A binder for this site has to meet two kinds of chemistry at once. The target, UDP-N-acetylmuramate: L-alanyl-gamma-D-glutamyl-meso-diaminopimelate ligase from Kaistella chaponensis, presents a helix rich in glutamate beside strands and loops that mix nonpolar side chains with polar amides. Covering the nonpolar surface releases water, which helps, but covering a polar group without giving it a partner carries a cost.

Target sequence: MISFSDLLSSSKEKTRVLIYAVNPSISKLILEVLNFSGKEFDFFLNSGSTKNDNNDFVIFETSDLEKASQFKPTIFFASTEIDGENIASTLKNITPGGIVIYPDDVKNWIEESLHHFRKLHFEPAVFQKNNEQYVVASELGAIPVNFRDKNVLLNLEGIKLLCQQFGVMEEEFYEAVMSFE

The starting design is a 70-residue minibinder that meets the site with two helices and an N-terminal loop: VKEFSDEDLEEATREAIKKLFKLRVRRFKRSGGKPSSRQRERFDRFARRMSRHGFTEEEYRELFREERRR

Every structure and binding effect here is computed, and none is measured. Each variant makes its changes to the working design, the best binder so far. The changes come in pairs, so neither can take sole credit or blame.

## Variant 1

So here's the deal with L20D and R38G: the binder is predicted to bind far worse, and the model cannot place it reliably. In the starting design, Leu20 on helix 1 rests against the target's Leu140, Glu171, Tyr174 and Met178. Aspartate would bring negative charge to a partly greasy patch bordered by glutamates. Glycine, meanwhile, removes the helix 2 arginine that hydrogen bonds to the backbone of target Phe36.

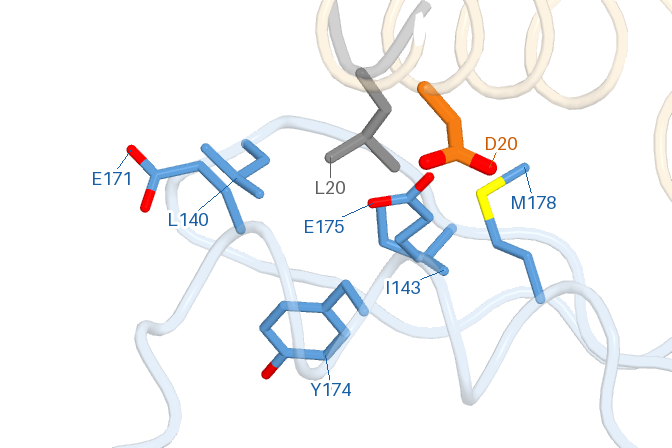
L20D near target Leu140, Glu171, Tyr174 and Met178, with the old side chain gray, the new one orange and target residues blue. Here and below, any dashes link polar atoms that lie close in one sampled model; the discussion ignores those that don't recur across predictions.

## Variant 2

The predicted outcome of R38Y and F46H is a large loss. Tyrosine keeps the hydrogen bond to the target's Phe36 backbone, but histidine only grazes target Glu175 and Met178, which the binder's Phe46 had covered. Nearby, binder Arg45 and Arg49 lose hydrogen bonds. The smaller, more polar ring may seat helix 2 less well.

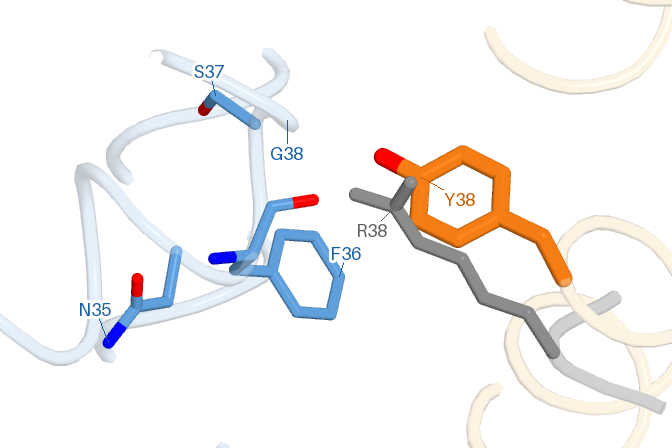
R38Y beside target Asn35, Phe36, Ser37 and Gly38.

## Variant 3

It seems that E3F and I17A together are very unfavorable to predicted binding, leaving no trustworthy pose. The binder's Glu3 had lain against target Val126 and Gln128, and its Ile17 against Pro144. Alanine may be too short to cover that proline, and phenylalanine may fit poorly along the strand.

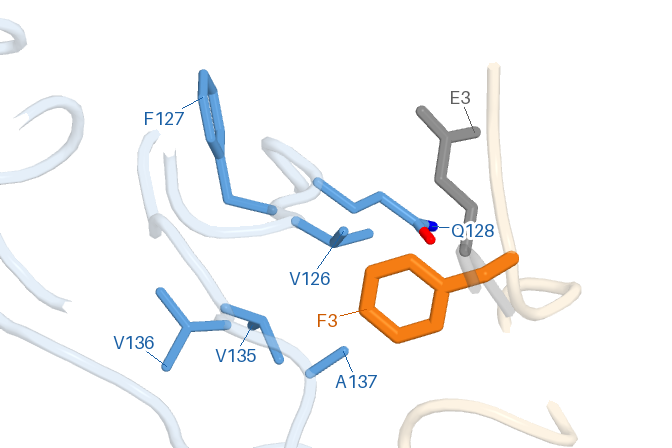
E3F near target Val126, Gln128, Val135 and Ala137.

## Variant 4

Should V1Q and R24D be adopted, the target is expected to be held far more weakly, again without a reliable pose. Binder Val1 had touched target Ala137 and Ser138, while Arg24 formed a salt bridge with target Glu175. Turning that attraction into repulsion is the likelier problem. The starting design remains the working design.

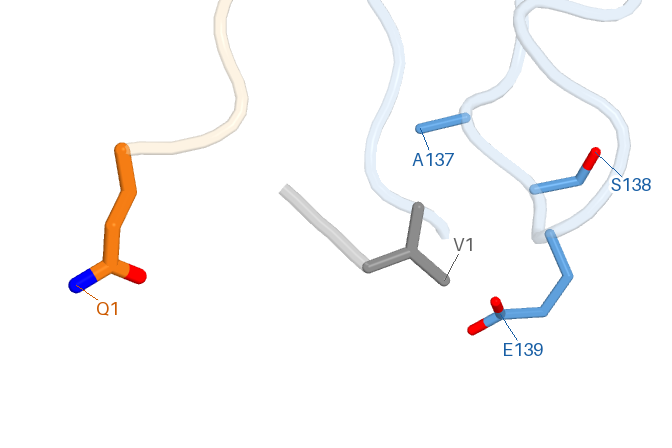
V1Q, laid onto the earlier design's pose, near target Ala137, Ser138 and Glu139.

## Variant 5

If the binder is given F4L and R49I, it is predicted to bind better. Leu4 keeps the backbone hydrogen bond to target Gln128 but gives up phenylalanine's contacts with Ala137, Gly141 and Ala142. Ile49 sheds arginine's hydrogen bonds, including those to target Gln133 and Asn146, and simply leans on Met178.

Elsewhere, binder Asp6 reaches target Asn130, Ala16 meets Ala142, and Arg24 gains a salt bridge to Glu172. Smaller side chains may let the helices settle more comfortably, and exposed hydrogen bonds often earn little because water competes for them. Both changes join the working design.

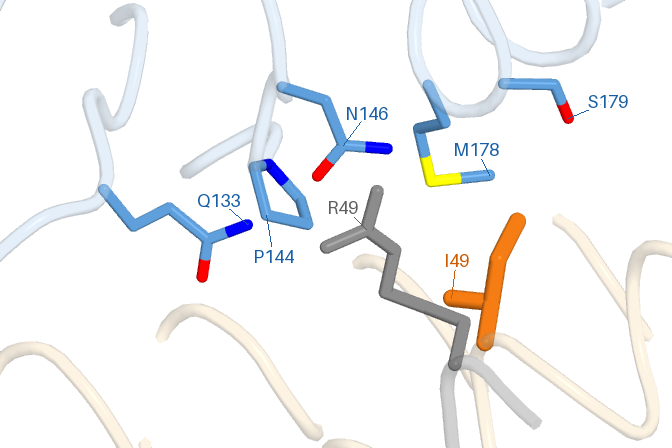
R49I among target Gln133, Pro144, Asn146 and Met178.

## Variant 6

With V1L and I17V, predicted binding is on par with the working design. The binder's first residue trades target Val126 for Ala137, and Val17 still reaches Pro144. A slightly shorter branched side chain apparently covers the proline well enough. The working design stays as it is.

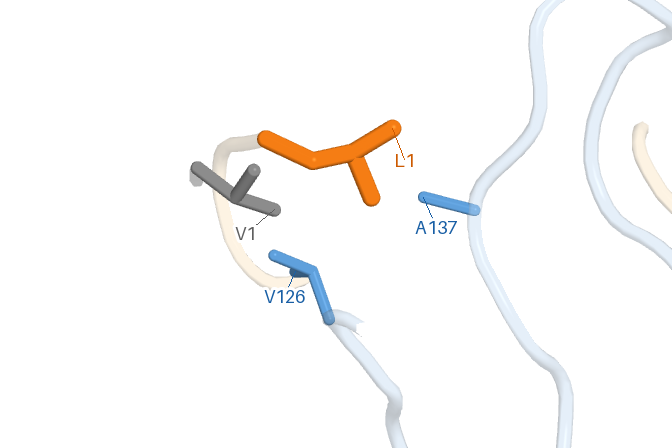
V1L near target Val126 and Ala137.

## Variant 7

Here's the deal with R27Q and R45F: modelled binding is about the same. Binder position 27 loses its salt bridges to target Glu171 and Glu175, and position 45 loses its bridge to Glu32. However, the new phenylalanine lies against target Met178 and Ser179, while binder Leu20 picks up Leu140 and Tyr174. Nonpolar contact may be offsetting the lost charge pairs. Neither change is kept.

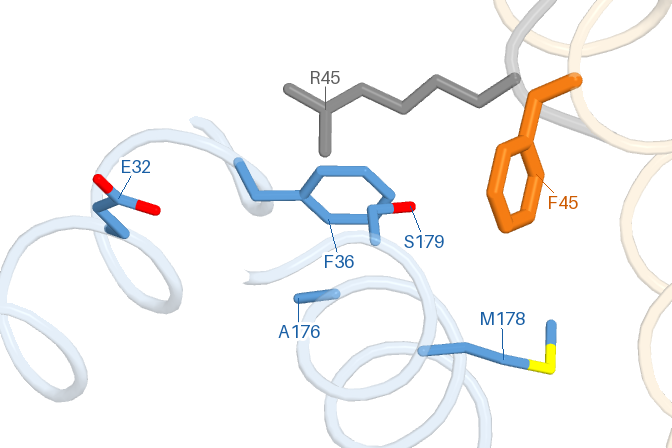
R45F among target Glu32, Phe36, Met178 and Ser179.

## Variant 8

The computed outcome of L4I and L20V is a loss. Ile4 preserves the backbone hydrogen bond to target Gln128. Val20 keeps target Met178 but exchanges Glu171 for Leu140 and Glu175, and binder Arg45 loses its salt bridge. Valine is shorter than leucine and less comfortable in a helix, which may matter here.

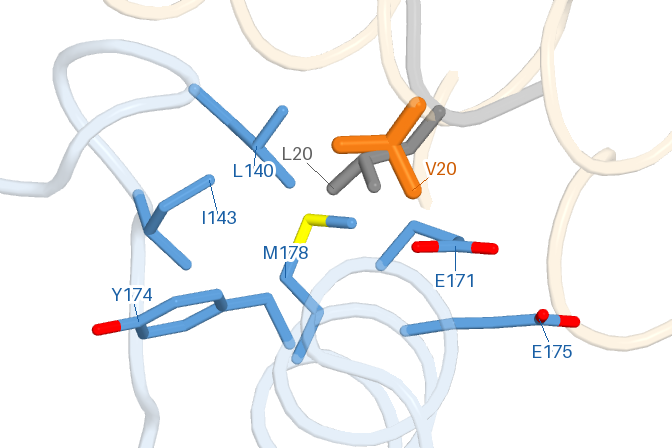
L20V near target Leu140, Glu171, Glu175 and Met178.

## Variant 9

Placed in the working design, L20H and R52A seem unfavorable to predicted binding. The binder's Arg52 had only brushed target Asn146, so alanine gives up little direct contact. His20 sits against target Leu140, Ile143 and Met178, nonpolar company that probably suits a polar ring poorly. Binder Arg24 also loses its bridge to target Glu172.

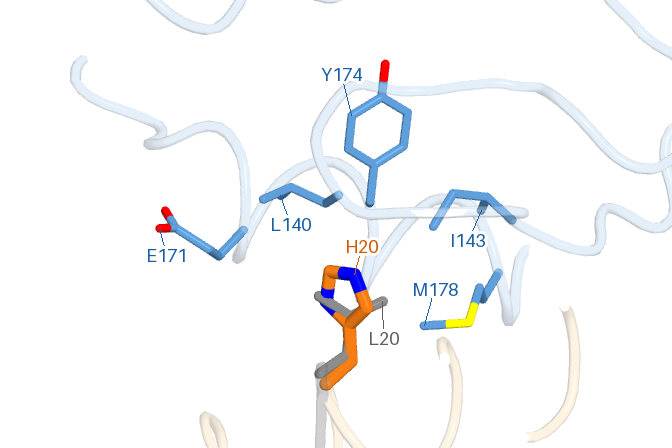
L20H near target Leu140, Ile143 and Met178.

## Variant 10

Should L23A and H53N be adopted, the model has the target held about equally tightly. Ala23 still touches target Glu171, while Asn53 only skims Gln133 and Pro144, where histidine had rested on the proline. Binder Leu20 gains contact with target Tyr174. Neither original side chain looks essential, but the changes are not carried forward.

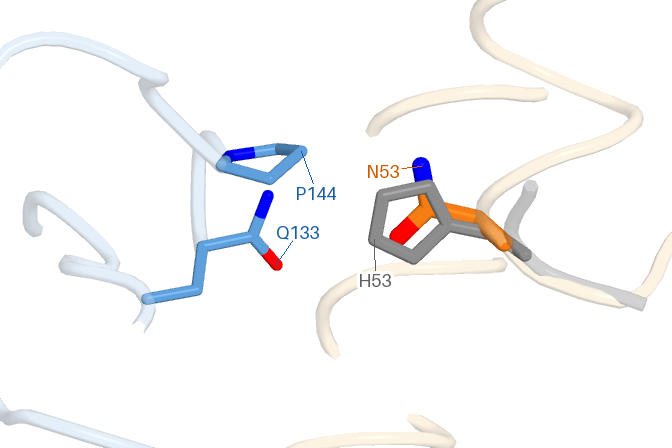
H53N beside target Gln133 and Pro144.

## Variant 11

Given E3V and T13I, the binder is predicted to bind no differently. Val3 has only a faint contact with target Gln128. Ile13 spans target Val135 and Pro144, but binder Ile17 loses its own contact with that proline, so the coverage may just be redistributed. The working design is unchanged.

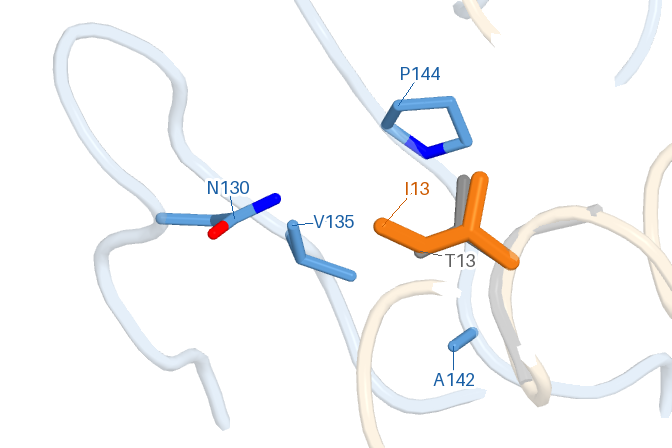
T13I near target Val135, Ala142 and Pro144.

## Variant 12

With R42Q and F46L, the binder is predicted to be tighter than the working design. Gln42 keeps arginine's contact with target Phe36 and the hydrogen bond to its backbone, giving up the salt bridge to Glu172. A neutral amide can evidently supply that hydrogen bond. Leu46 stays against target Glu175 but leaves Met178, and binder Arg27 gains contact with Glu171.

Unlike the histidine tried at position 46, leucine trims bulk while staying nonpolar, which may ease the fit, though the contacts alone do not explain the gain. Both changes are carried forward.

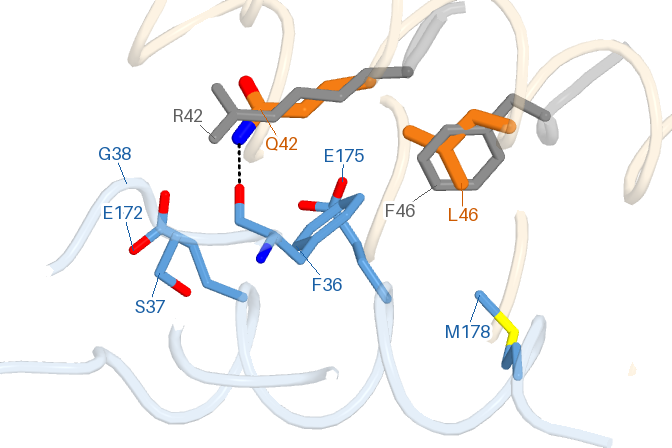
R42Q and F46L near target Phe36, Glu172, Glu175 and Met178.

## Variant 13

The deal with A12F and H53S is that predicted binding is far worse. Phe12 merely grazes target Ala142, as alanine did, and Ser53 has no lasting contact with the target. Along helix 1, Ala16 leaves target Ala142, Arg24 loses its bridge to Glu172, and Arg27 swaps Glu175 for Glu172. Since asparagine was tolerated at position 53, the bulky ring may be disturbing helix 1, although serine could also be too small.

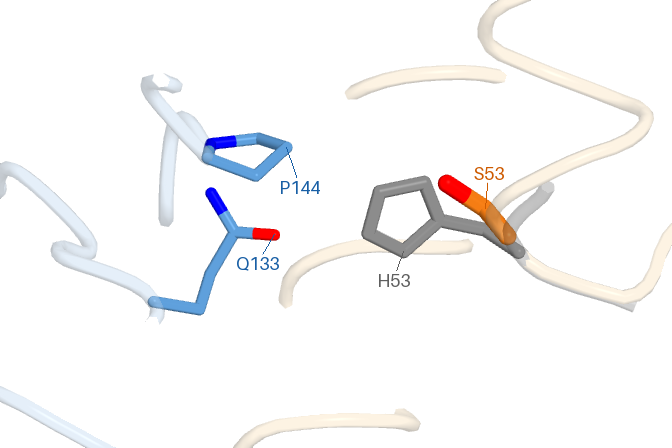
H53S beside target Gln133 and Pro144.

## Variant 14

The outcome of D6N and K19L is essentially no change in predicted binding. Asn6 adds a hydrogen bond to target Asn130, and Leu19 makes fuller contact with target Leu140 than lysine did. Both look chemically sensible, but contacts at the rim may be too exposed to earn much. Neither change is kept.

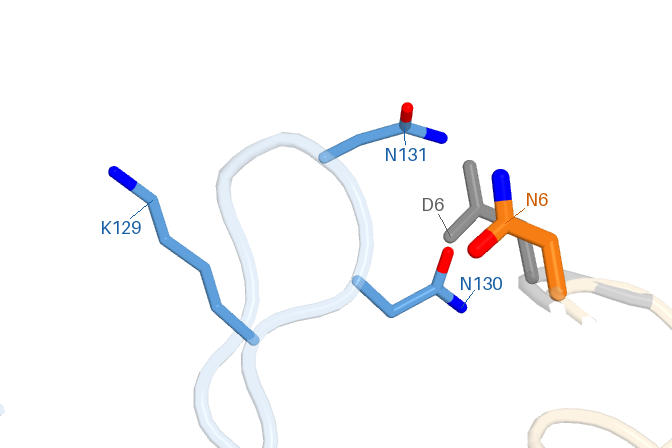
D6N beside target Lys129, Asn130 and Asn131.

## Variant 15

It seems that A16F and L20Y are strongly unfavorable to modelled binding. Phe16 extends beyond target Gly141 and Ala142 to Leu140, Ile143 and Met178. Tyr20 hydrogen bonds to the target's Glu171 backbone but leaves Met178. Meanwhile, binder Arg24 loses its bridge to target Glu172, and Arg27 its bridge to Glu175. Large rings a turn apart probably crowd helix 1 out of position, despite the added contacts.

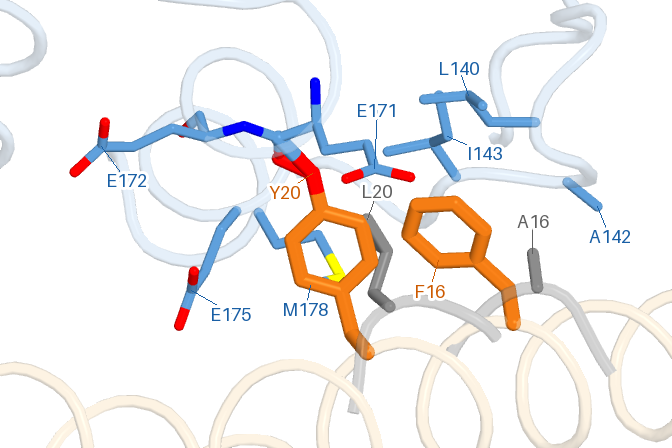
A16F and L20Y near target Leu140, Ile143, Glu171 and Met178.

## Variant 16

Should L9H and K19I be adopted, the target is predicted to be held far more weakly. His9 gains a hydrogen bond to target Gln128 but loses leucine's contact with Val135, and binder Leu4 loses its backbone hydrogen bond to Gln128. Ile19 makes only slight contact with target Leu140, much like lysine. Leu9 may therefore be a nonpolar anchor that keeps the binder's loop against the strand.

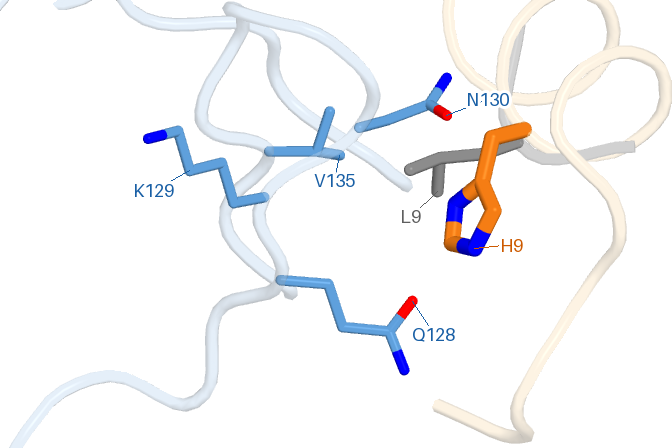
L9H among target Gln128, Asn130 and Val135.

## Variant 17

If the binder is given D6A and R38F, it is expected to bind worse. Ala6 retains little contact with target Asn130. Binder Phe38 spreads over target Phe36, Ser37 and Gly38, where arginine touched only the glycine, while binder Arg24 loses its bridge to Glu172. The contacts do not clearly explain the loss.

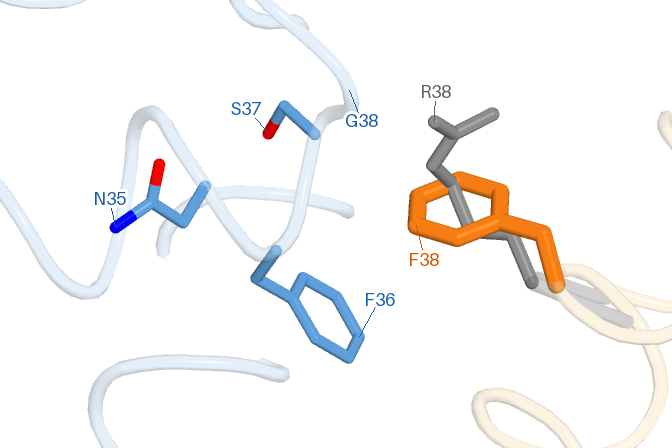
R38F beside target Phe36, Ser37 and Gly38.

## Variant 18

With D6E and R45P, the binder is predicted to be far looser than the working design. Glu6 makes no consistent target contact. Pro45 gives up arginine's salt bridge to target Glu32 and its contact with Phe36, and binder Gln42 loses its hydrogen bond to the Phe36 backbone. Variant 7 tolerated similar losses with phenylalanine at position 45, so proline's tendency to break helices is the more plausible cause.

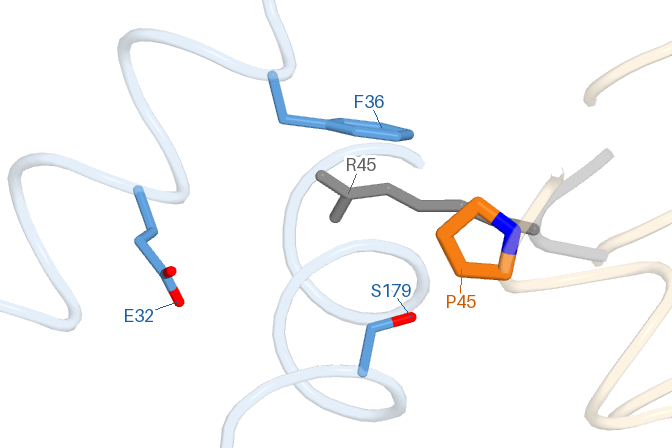
R45P near target Glu32, Phe36 and Ser179.

## What the target wants

The best design overall is variant 12, which carries F4L, R42Q, F46L and R49I. It is predicted to bind better than the start, with a confidently modelled interface.

Final sequence: VKELSDEDLEEATREAIKKLFKLRVRRFKRSGGKPSSRQREQFDRLARIMSRHGFTEEEYRELFREERRR

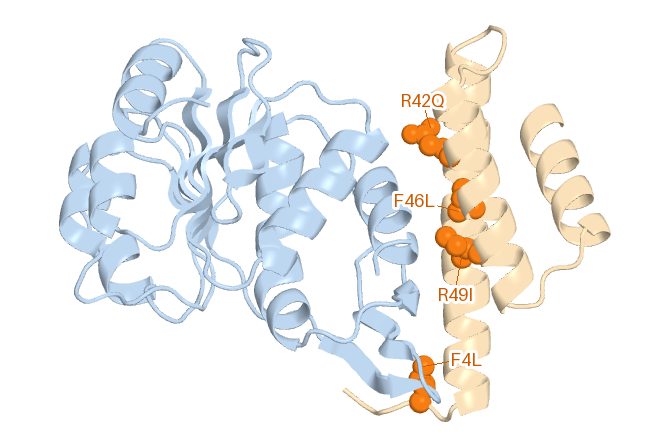
The final complex, with the target pale blue, the binder pale orange and side chains that differ from the start as orange spheres.

The predictions favor a middle of moderately sized nonpolar side chains. On the binder, that means Leu9 against target Val135, Thr13 and Ile17 against Pro144, and Leu20 and Ile49 against Met178, with Leu46 alongside on Glu175. Every variant that replaces Leu20 fares worse, though always with a second change. Small alanines appear to suit binder positions 12 and 16, which face the target around Ala142.

Around this middle, the predictions favor positive charge toward the target's Glu171, Glu172 and Glu175, supplied by binder Arg24 and Arg27, although some individual salt bridges look dispensable. Hydrogen bonds secure the ends, from the binder's Leu4 backbone to target Gln128 and from its Gln42 to the target's Phe36 backbone.

The predictions argue against acids at binder positions 20 and 24, histidine at 9, 20 and 46, large rings on the contact face of helix 1, and proline within helix 2. Throughout, they favor a comfortable fit over simply adding contacts.